Interviewer: The target is [ribosomal protein bS18]-alanine N-acetyltransferase from Parvimonas: MILYRYAENKDVFDILSLDNENFSNNFKEAFYLEYIKNQRVIVAEKEENVIGYVIFNQILDEAEIYKIVVLKELRKKQIAFKIIEFLLNELKKNNVKKIFLEVRKNNIPAINLYKKCGFINIREIVDYYNNPKENGIMMLKEVV

The starting nanobody, numbered sequentially along its chain, is: EVQLVESGGGLVQAGGSLRLSCVASGIDVSKSKLAWYRQPPGNERDWVATIGLVLPDYADSVKGRFTVSRDNAKNTLYLQMNSLEPEDTATYYCWDLVNGIWGQGTLVTVSS

A model of the two together, with the target as the first chain:
């Protein structure tokens, strides 16, 4: 059974471990702890282990997703979709009207996932990403 | 190749103000997610503020005192620091959230 919930300080080491397995340019622990404190991190938990998370910002009626990570061997199992669904329901409760994210232009699986969640392409940002250099796609979901 | 160069650090008395600059090359500051971190003497780097594509965010310890902003014409990120306290003494670093690039840092010393 997978539990979707707001992160707590005890989750920070699992989050950092997920980052180290997936990325070379990771956020620092202090950033995560502050965001956890302000309820800006949601985790997917299986058998007391964090297997995925999202970190986001919300100010007034707008939100910005910074990163979504799922444990490598559990990708393609709708976990990312369910994390995003949980987040969207929470943001709707908080009267968020607009939710933004960015993704590598060539990350077609991620773009398709976000479209399934109701995001649309709104802007291409030239050379937004490096290593490798790649355009970013800014996507938007409007919430009723 | 992305480069971030911080400047504007110095010695300031408690209660004073200081503005830090982070001049970018290789990226467009108007379309970037950037952050300020600080490293107090003998400690690890702490998050200070982030400027996203939508809205800025701040660590609780600096809310209401620090403001992050952009000057797109100069391709520069600013950190306006007001009501400085001795606890704000640190080396301040600019960071590119998307690409993981750090600047060299600029030292701020707040004397009581």
């Amino acid at each position: 059974m997978i539990l979707y919930r707001y992160a707590e300080n005890k989750d920070v080491f699992d989050i950092l471990s997920l980052d180290n397995e997936n990325f070379s340019n990771n956020f620092k622990e202090a950033f995560y702890l502050e965001y956890i404190k302000n309820q800006r991190v949601i985790v997917a938990e299986k058998e007391e282990n964090v297997i995925g998370y999202v970190i986001f910002n919300q100010i007034l009626d707008e939100a910005e997703i910074y990163k979504i990570v799922v444990l490598k061997e559990l990708r393609k199992k709708q976990i990312a979709f369910k994390i995003i669904e949980f987040l969207l329901n929470e943001l709707k409760k908080n009267n968020v009207k607009k939710i933004f994210l960015e993704v590598r232009k060539n990350n077609i699986p991620a773009i398709n996932l976000y479209k399934k969640c109701g995001f649309i392409n709104i802007r291409e940002i030239v050379d937004y990403y490096n290593n490798p250099k790649e355009n970013g796609i800014m996507m938007l979901k409007e919430v009723v | 190749e992305v480069q971030l160069v911080e400047s504007g650090g110095g010695l300031v008395q408690a209660g004073g103000s200081l503005r830090l600059s982070c001049v970018a090359s290789g990226i467009d500051v108007s379309k970037s997610k950037l952050a300020w971190y600080r490293q107090p003497p003998g400690n690890e780097r702490d998050w200070v503020a982030t400027i996203g594509l939508v809205l800025p965010d701040y660590a609780d310890s600096v809310k209401g005192r620090f403001t992050v902003s952009r000057d797109n014409a100069k391709n520069t990120l600013y950190l306006q620091m007001n009501s400085l306290e001795p606890e704000d003494t640190a080396t301040y670093y600019c960071w590119d959230l998307v690409n993981g690039i750090w600047g060299q840092g600029t030292l701020v010393t707040v004397s009581s």

Designer: All structures and binding outcomes here are computed predictions, with no affinity measurements behind them.

Interviewer: What does the first round, G52N, do?

Designer: The binder's Gly52, in CDR2, only grazes target Glu64. Predicted binding is about the same, so the baseline, the best design so far, stays. Asn52 hydrogen-bonds to target Glu64 and Tyr66, perhaps offset by binder Leu53 losing its backbone bond to Glu64 and its contact with target Tyr128.

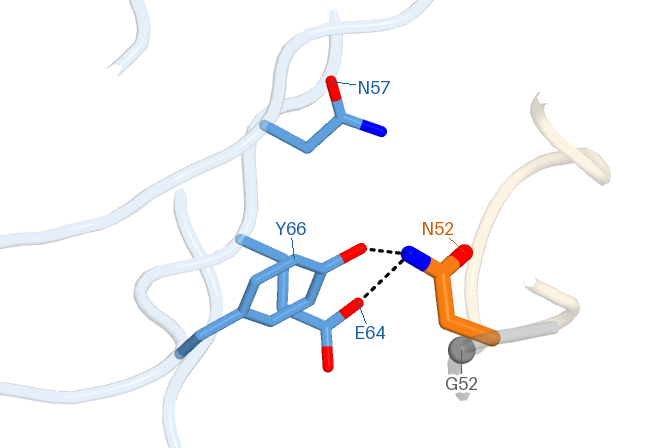
G52N, with the old residue gray, the new one orange, and target Asn57, Glu64 and Tyr66 blue. Here and below, any dashes link polar atoms that lie close in one sampled model; the text counts only contacts that most of the models share.

Interviewer: And D57S?

Designer: Asp57 in CDR2 hydrogen-bonds to the target's Tyr35 and rests against its Asn57. The mutation is predicted to be harmless, but is not adopted. Serine keeps only the hydrogen bond, suggesting that the packing is dispensable.

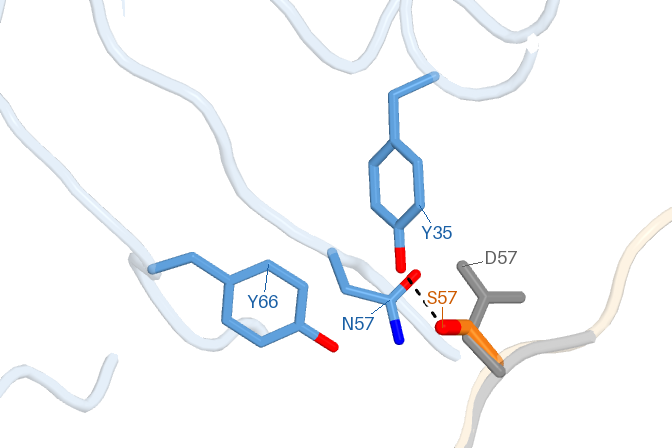
D57S beside target Tyr35, Asn57 and Tyr66.

Interviewer: What about G52K, at the glycine beside target Glu64?

Designer: That is a poorer predicted binder, so glycine stays. Lysine contacts target Glu64 and hydrogen-bonds to Tyr66. Binder Leu53 loses the same contacts as with asparagine, so lysine's length or charge is the likelier problem.

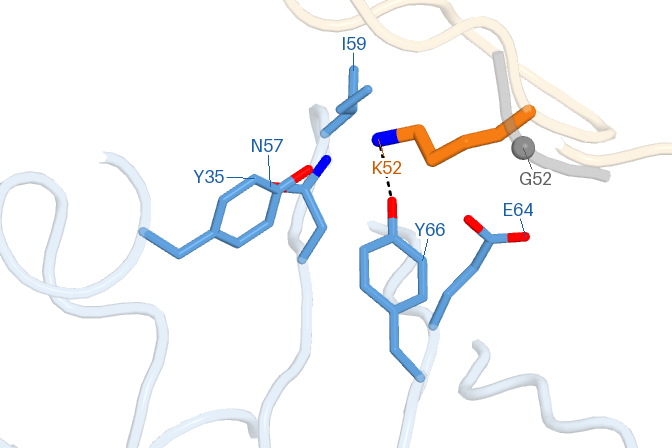
G52K with target Glu64 and Tyr66.

Interviewer: How does T50S fare?

Designer: Thr50 in CDR2 lightly brushes target Phe31 and Tyr66. Predicted binding hardly moves, and the baseline stands. Serine still brushes Phe31, so threonine's methyl group probably contributes little.

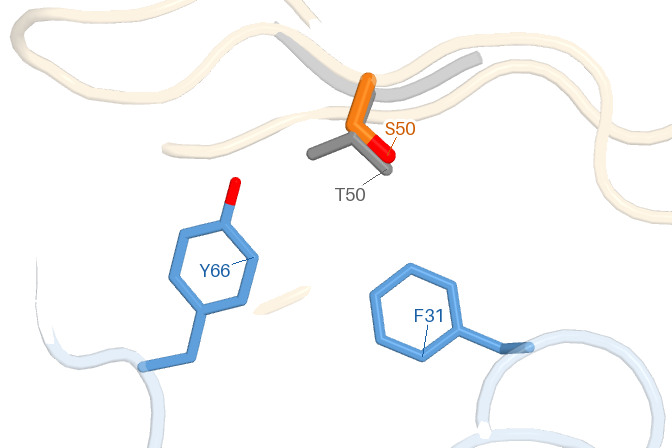
T50S near target Phe31 and Tyr66.

Interviewer: What happens with L97M?

Designer: Leu97 in CDR3 lies against target Phe27. The mutation is predicted to improve binding and joins the baseline. Methionine keeps Phe27 and reaches target Tyr66, while binder Leu55 gains target Asn57 and Gln58. A longer, flexible hydrophobic chain may fit these aromatic rings better.

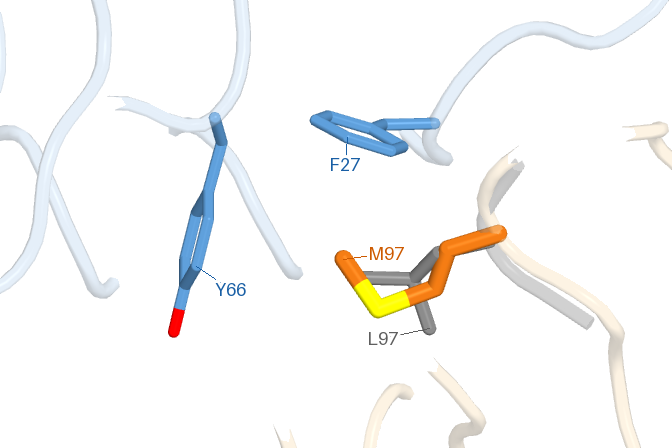
L97M with target Phe27 and Tyr66.

Interviewer: And the charge reversal K31D?

Designer: Lys31 in CDR1 leans on target Ile125. Predicted binding is stronger, and the mutation is kept. Aspartate retains that contact and forms a salt bridge with target Arg123. Offering arginine an opposite charge plausibly outweighs the packing lost by binder Leu53 and Leu55.

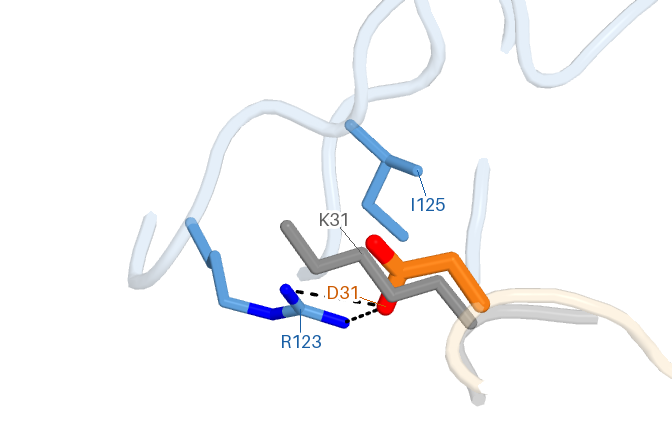
K31D beside target Arg123 and Ile125.

Interviewer: What does D57P do?

Designer: In this baseline, binder Asp57 has a salt bridge to target Arg40 alongside its Tyr35 and Asn57 contacts. Predicted binding is far weaker, so aspartate stays. Proline keeps only the Asn57 contact, and packing shifts around binder Leu53 and Val54. Losing the Tyr35 hydrogen bond and constraining the backbone may both contribute.

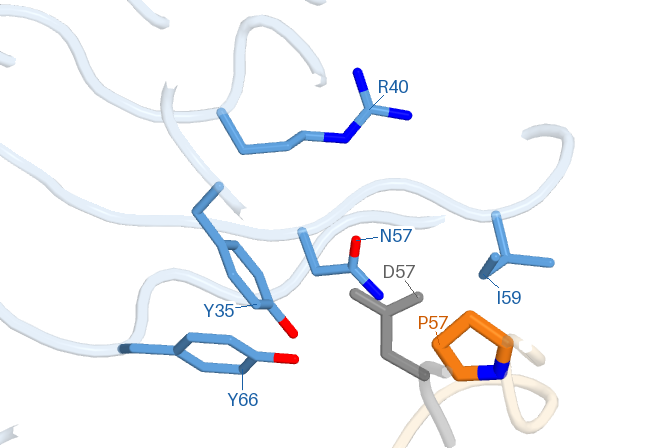
D57P among target Tyr35, Arg40 and Asn57.

Interviewer: How about L53F?

Designer: Leu53 in CDR2 makes a backbone hydrogen bond to target Glu64 and touches Glu102 and Tyr128. The variant is a comparable predicted binder and is not carried forward. Phenylalanine adds target Met138, but both it and binder Leu55 lose their backbone bonds to Glu64, possibly cancelling the gain.

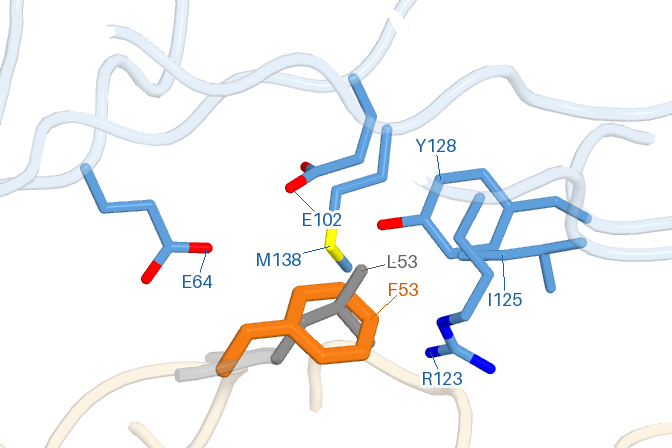
L53F with target Glu64, Glu102, Tyr128 and Met138.

Interviewer: And D57N, at the aspartate contacting target Tyr35, Arg40 and Asn57?

Designer: It is predicted to be harmless, leaving the baseline unchanged. The new asparagine hydrogen-bonds to target Tyr35 and Asn57 without the salt bridge. Together with serine and proline, this suggests that hydrogen bonding here matters more than charge.

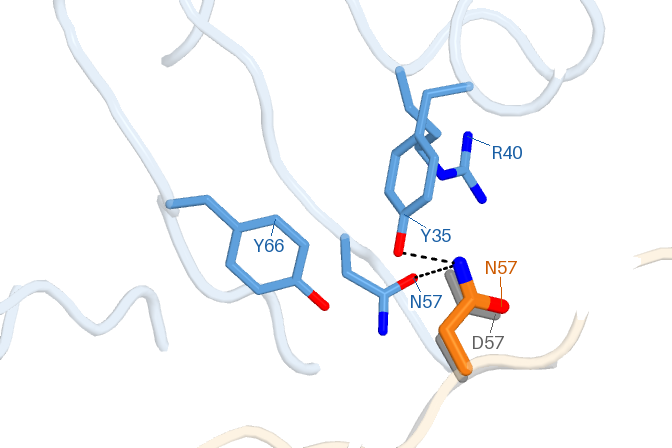
D57N beside target Tyr35, Arg40 and Asn57.

Interviewer: What comes of G100N?

Designer: Gly100 in CDR3 scarcely reaches target Asn25. Predicted binding is similar, so glycine remains. Asparagine merely skims target Asn26, suggesting a position on the fringe of the interface.

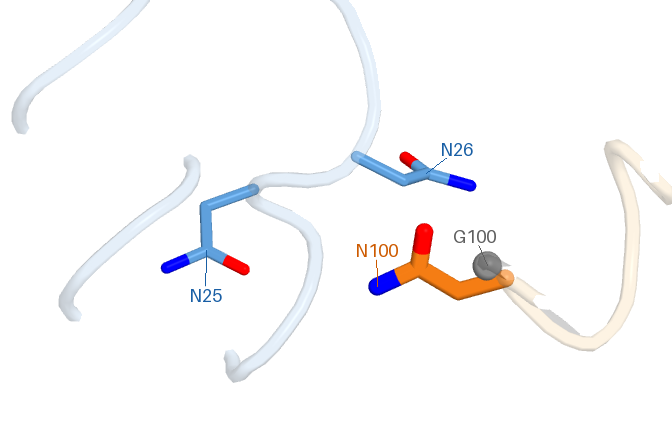
G100N near target Asn25 and Asn26.

Interviewer: And the round with P56T?

Designer: Pro56 in CDR2 hydrogen-bonds through its backbone to target Asn57. The mutation is predicted to be helpful and enters the baseline. Threonine loses that bond and only grazes target Ile59, but binder Lys33, Leu53 and Leu55 gain target Tyr66, Met138 and Gln58, respectively. Removing proline's ring may let these neighbours settle.

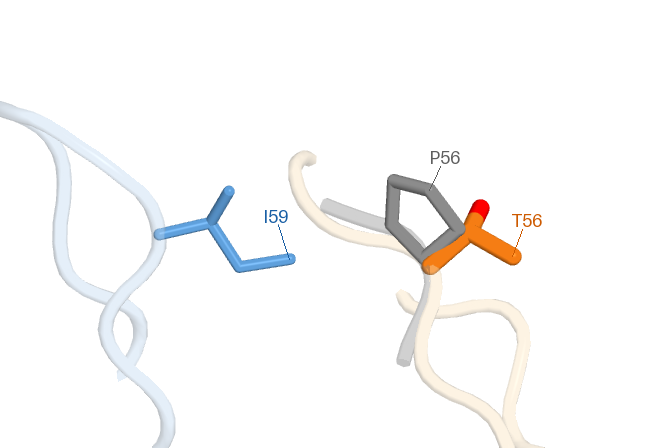
P56T with target Ile59.

Interviewer: What about T50A, at the threonine brushing target Phe31 and Tyr66?

Designer: It makes little difference to predicted binding and is left out. Alanine sits against Phe31, and binder Tyr37 hydrogen-bonds to the backbone of target Lys28. Several small residues seem to serve equally well here.

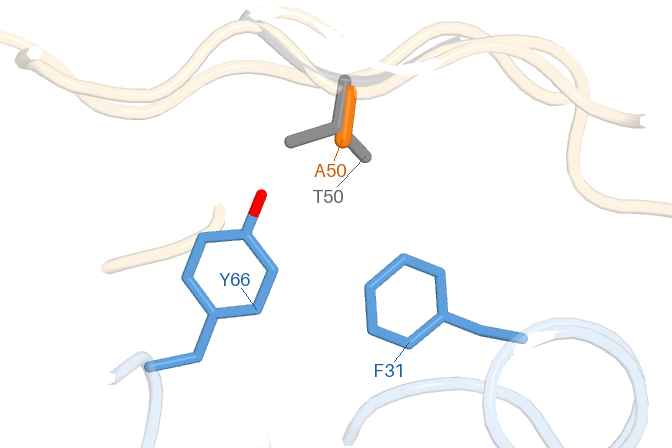
T50A near target Phe31 and Tyr66.

Interviewer: How does W95H turn out?

Designer: Trp95 in CDR3 presses against target Asn26 and Phe27. The variant is a better predicted binder and becomes the baseline. Histidine makes only faint contact with Phe27, and nothing is gained elsewhere, so the contacts do not explain this result.

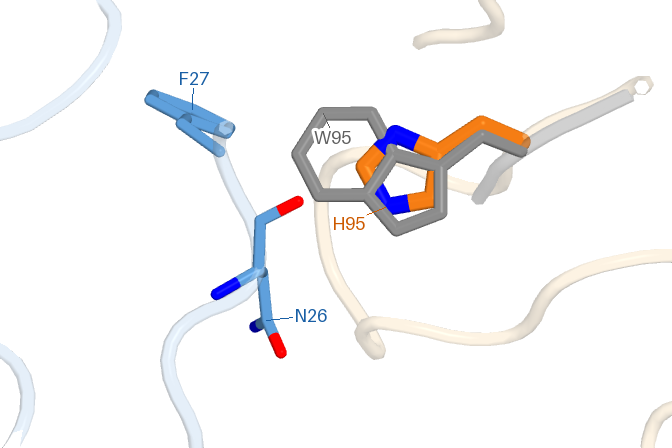
W95H beside target Asn26 and Phe27.

Interviewer: And V54N?

Designer: Val54 in CDR2 touches target Glu64 and Phe100, with a backbone hydrogen bond to Glu64. The mutation is predicted to impair binding and is dropped. Asparagine keeps Phe100, but both it and binder Leu53 lose their backbone bonds to Glu64. A branched hydrophobic residue may position this loop better.

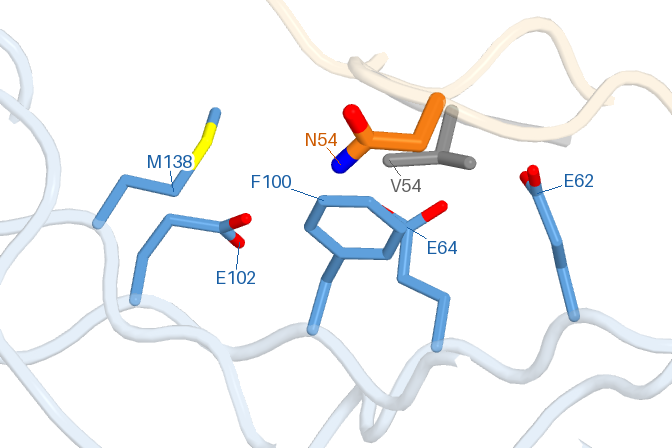
V54N with target Glu64 and Phe100.

Interviewer: What does L55V do?

Designer: Leu55 in CDR2 spans target Asn57 to Ile59 and Glu62 to Glu64, with a backbone bond to Glu64. Predicted binding is weaker, so leucine stays. Valine keeps the bond but rests against only Asn57 and Ile59, and binder Asp57 loses its bond to target Tyr35. Valine is probably too short to cover these strands.

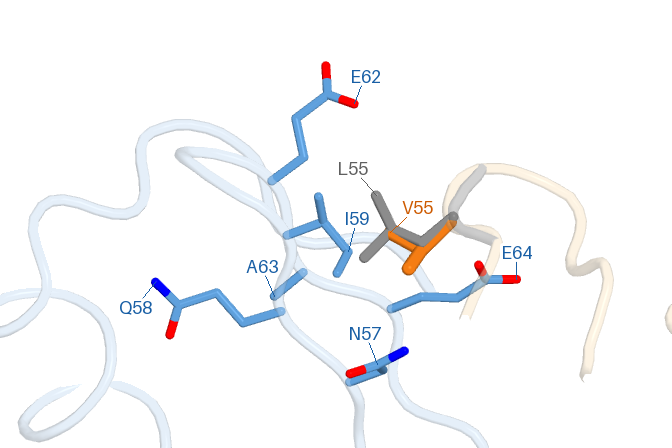
L55V among target Asn57, Gln58, Ile59, Glu62, Ala63 and Glu64.

Interviewer: Which design is best overall?

Designer: The one carrying K31D+P56T+W95H+L97M, a far better predicted binder than the start: EVQLVESGGGLVQAGGSLRLSCVASGIDVSDSKLAWYRQPPGNERDWVATIGLVLTDYADSVKGRFTVSRDNAKNTLYLQMNSLEPEDTATYYCHDMVNGIWGQGTLVTVSS

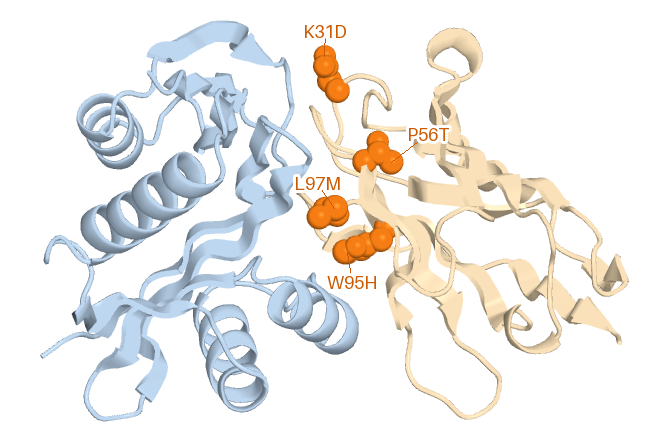
The final complex, with the target pale blue, the binder pale orange and the mutated side chains as orange spheres.

Interviewer: So what does this target want from a binder?

Designer: The predictions favor a hydrophobic CDR2 stretch, Leu53, Val54 and Leu55, lying along the target's strands and bonded through its backbone to target Glu64. They also favor an acidic residue at binder position 31 facing target Arg123, flexible methionine at 97 against the target's aromatic patch, threonine over proline at 56, and a hydrogen-bonding side chain at 57 for target Tyr35. Histidine is preferred to tryptophan at 95, for unclear reasons.

Other modelled contacts go untested: binder Lys33 pairs with target Glu64 and Glu102, binder Trp47 covers target Phe31 and Tyr35, and binder Val98 and Asn99 meet the target loop from Tyr128 to Asn130.

Within the binder, the predictions argue against lysine at 52, asparagine at 54, the shorter valine at 55 and, most strongly, proline at 57.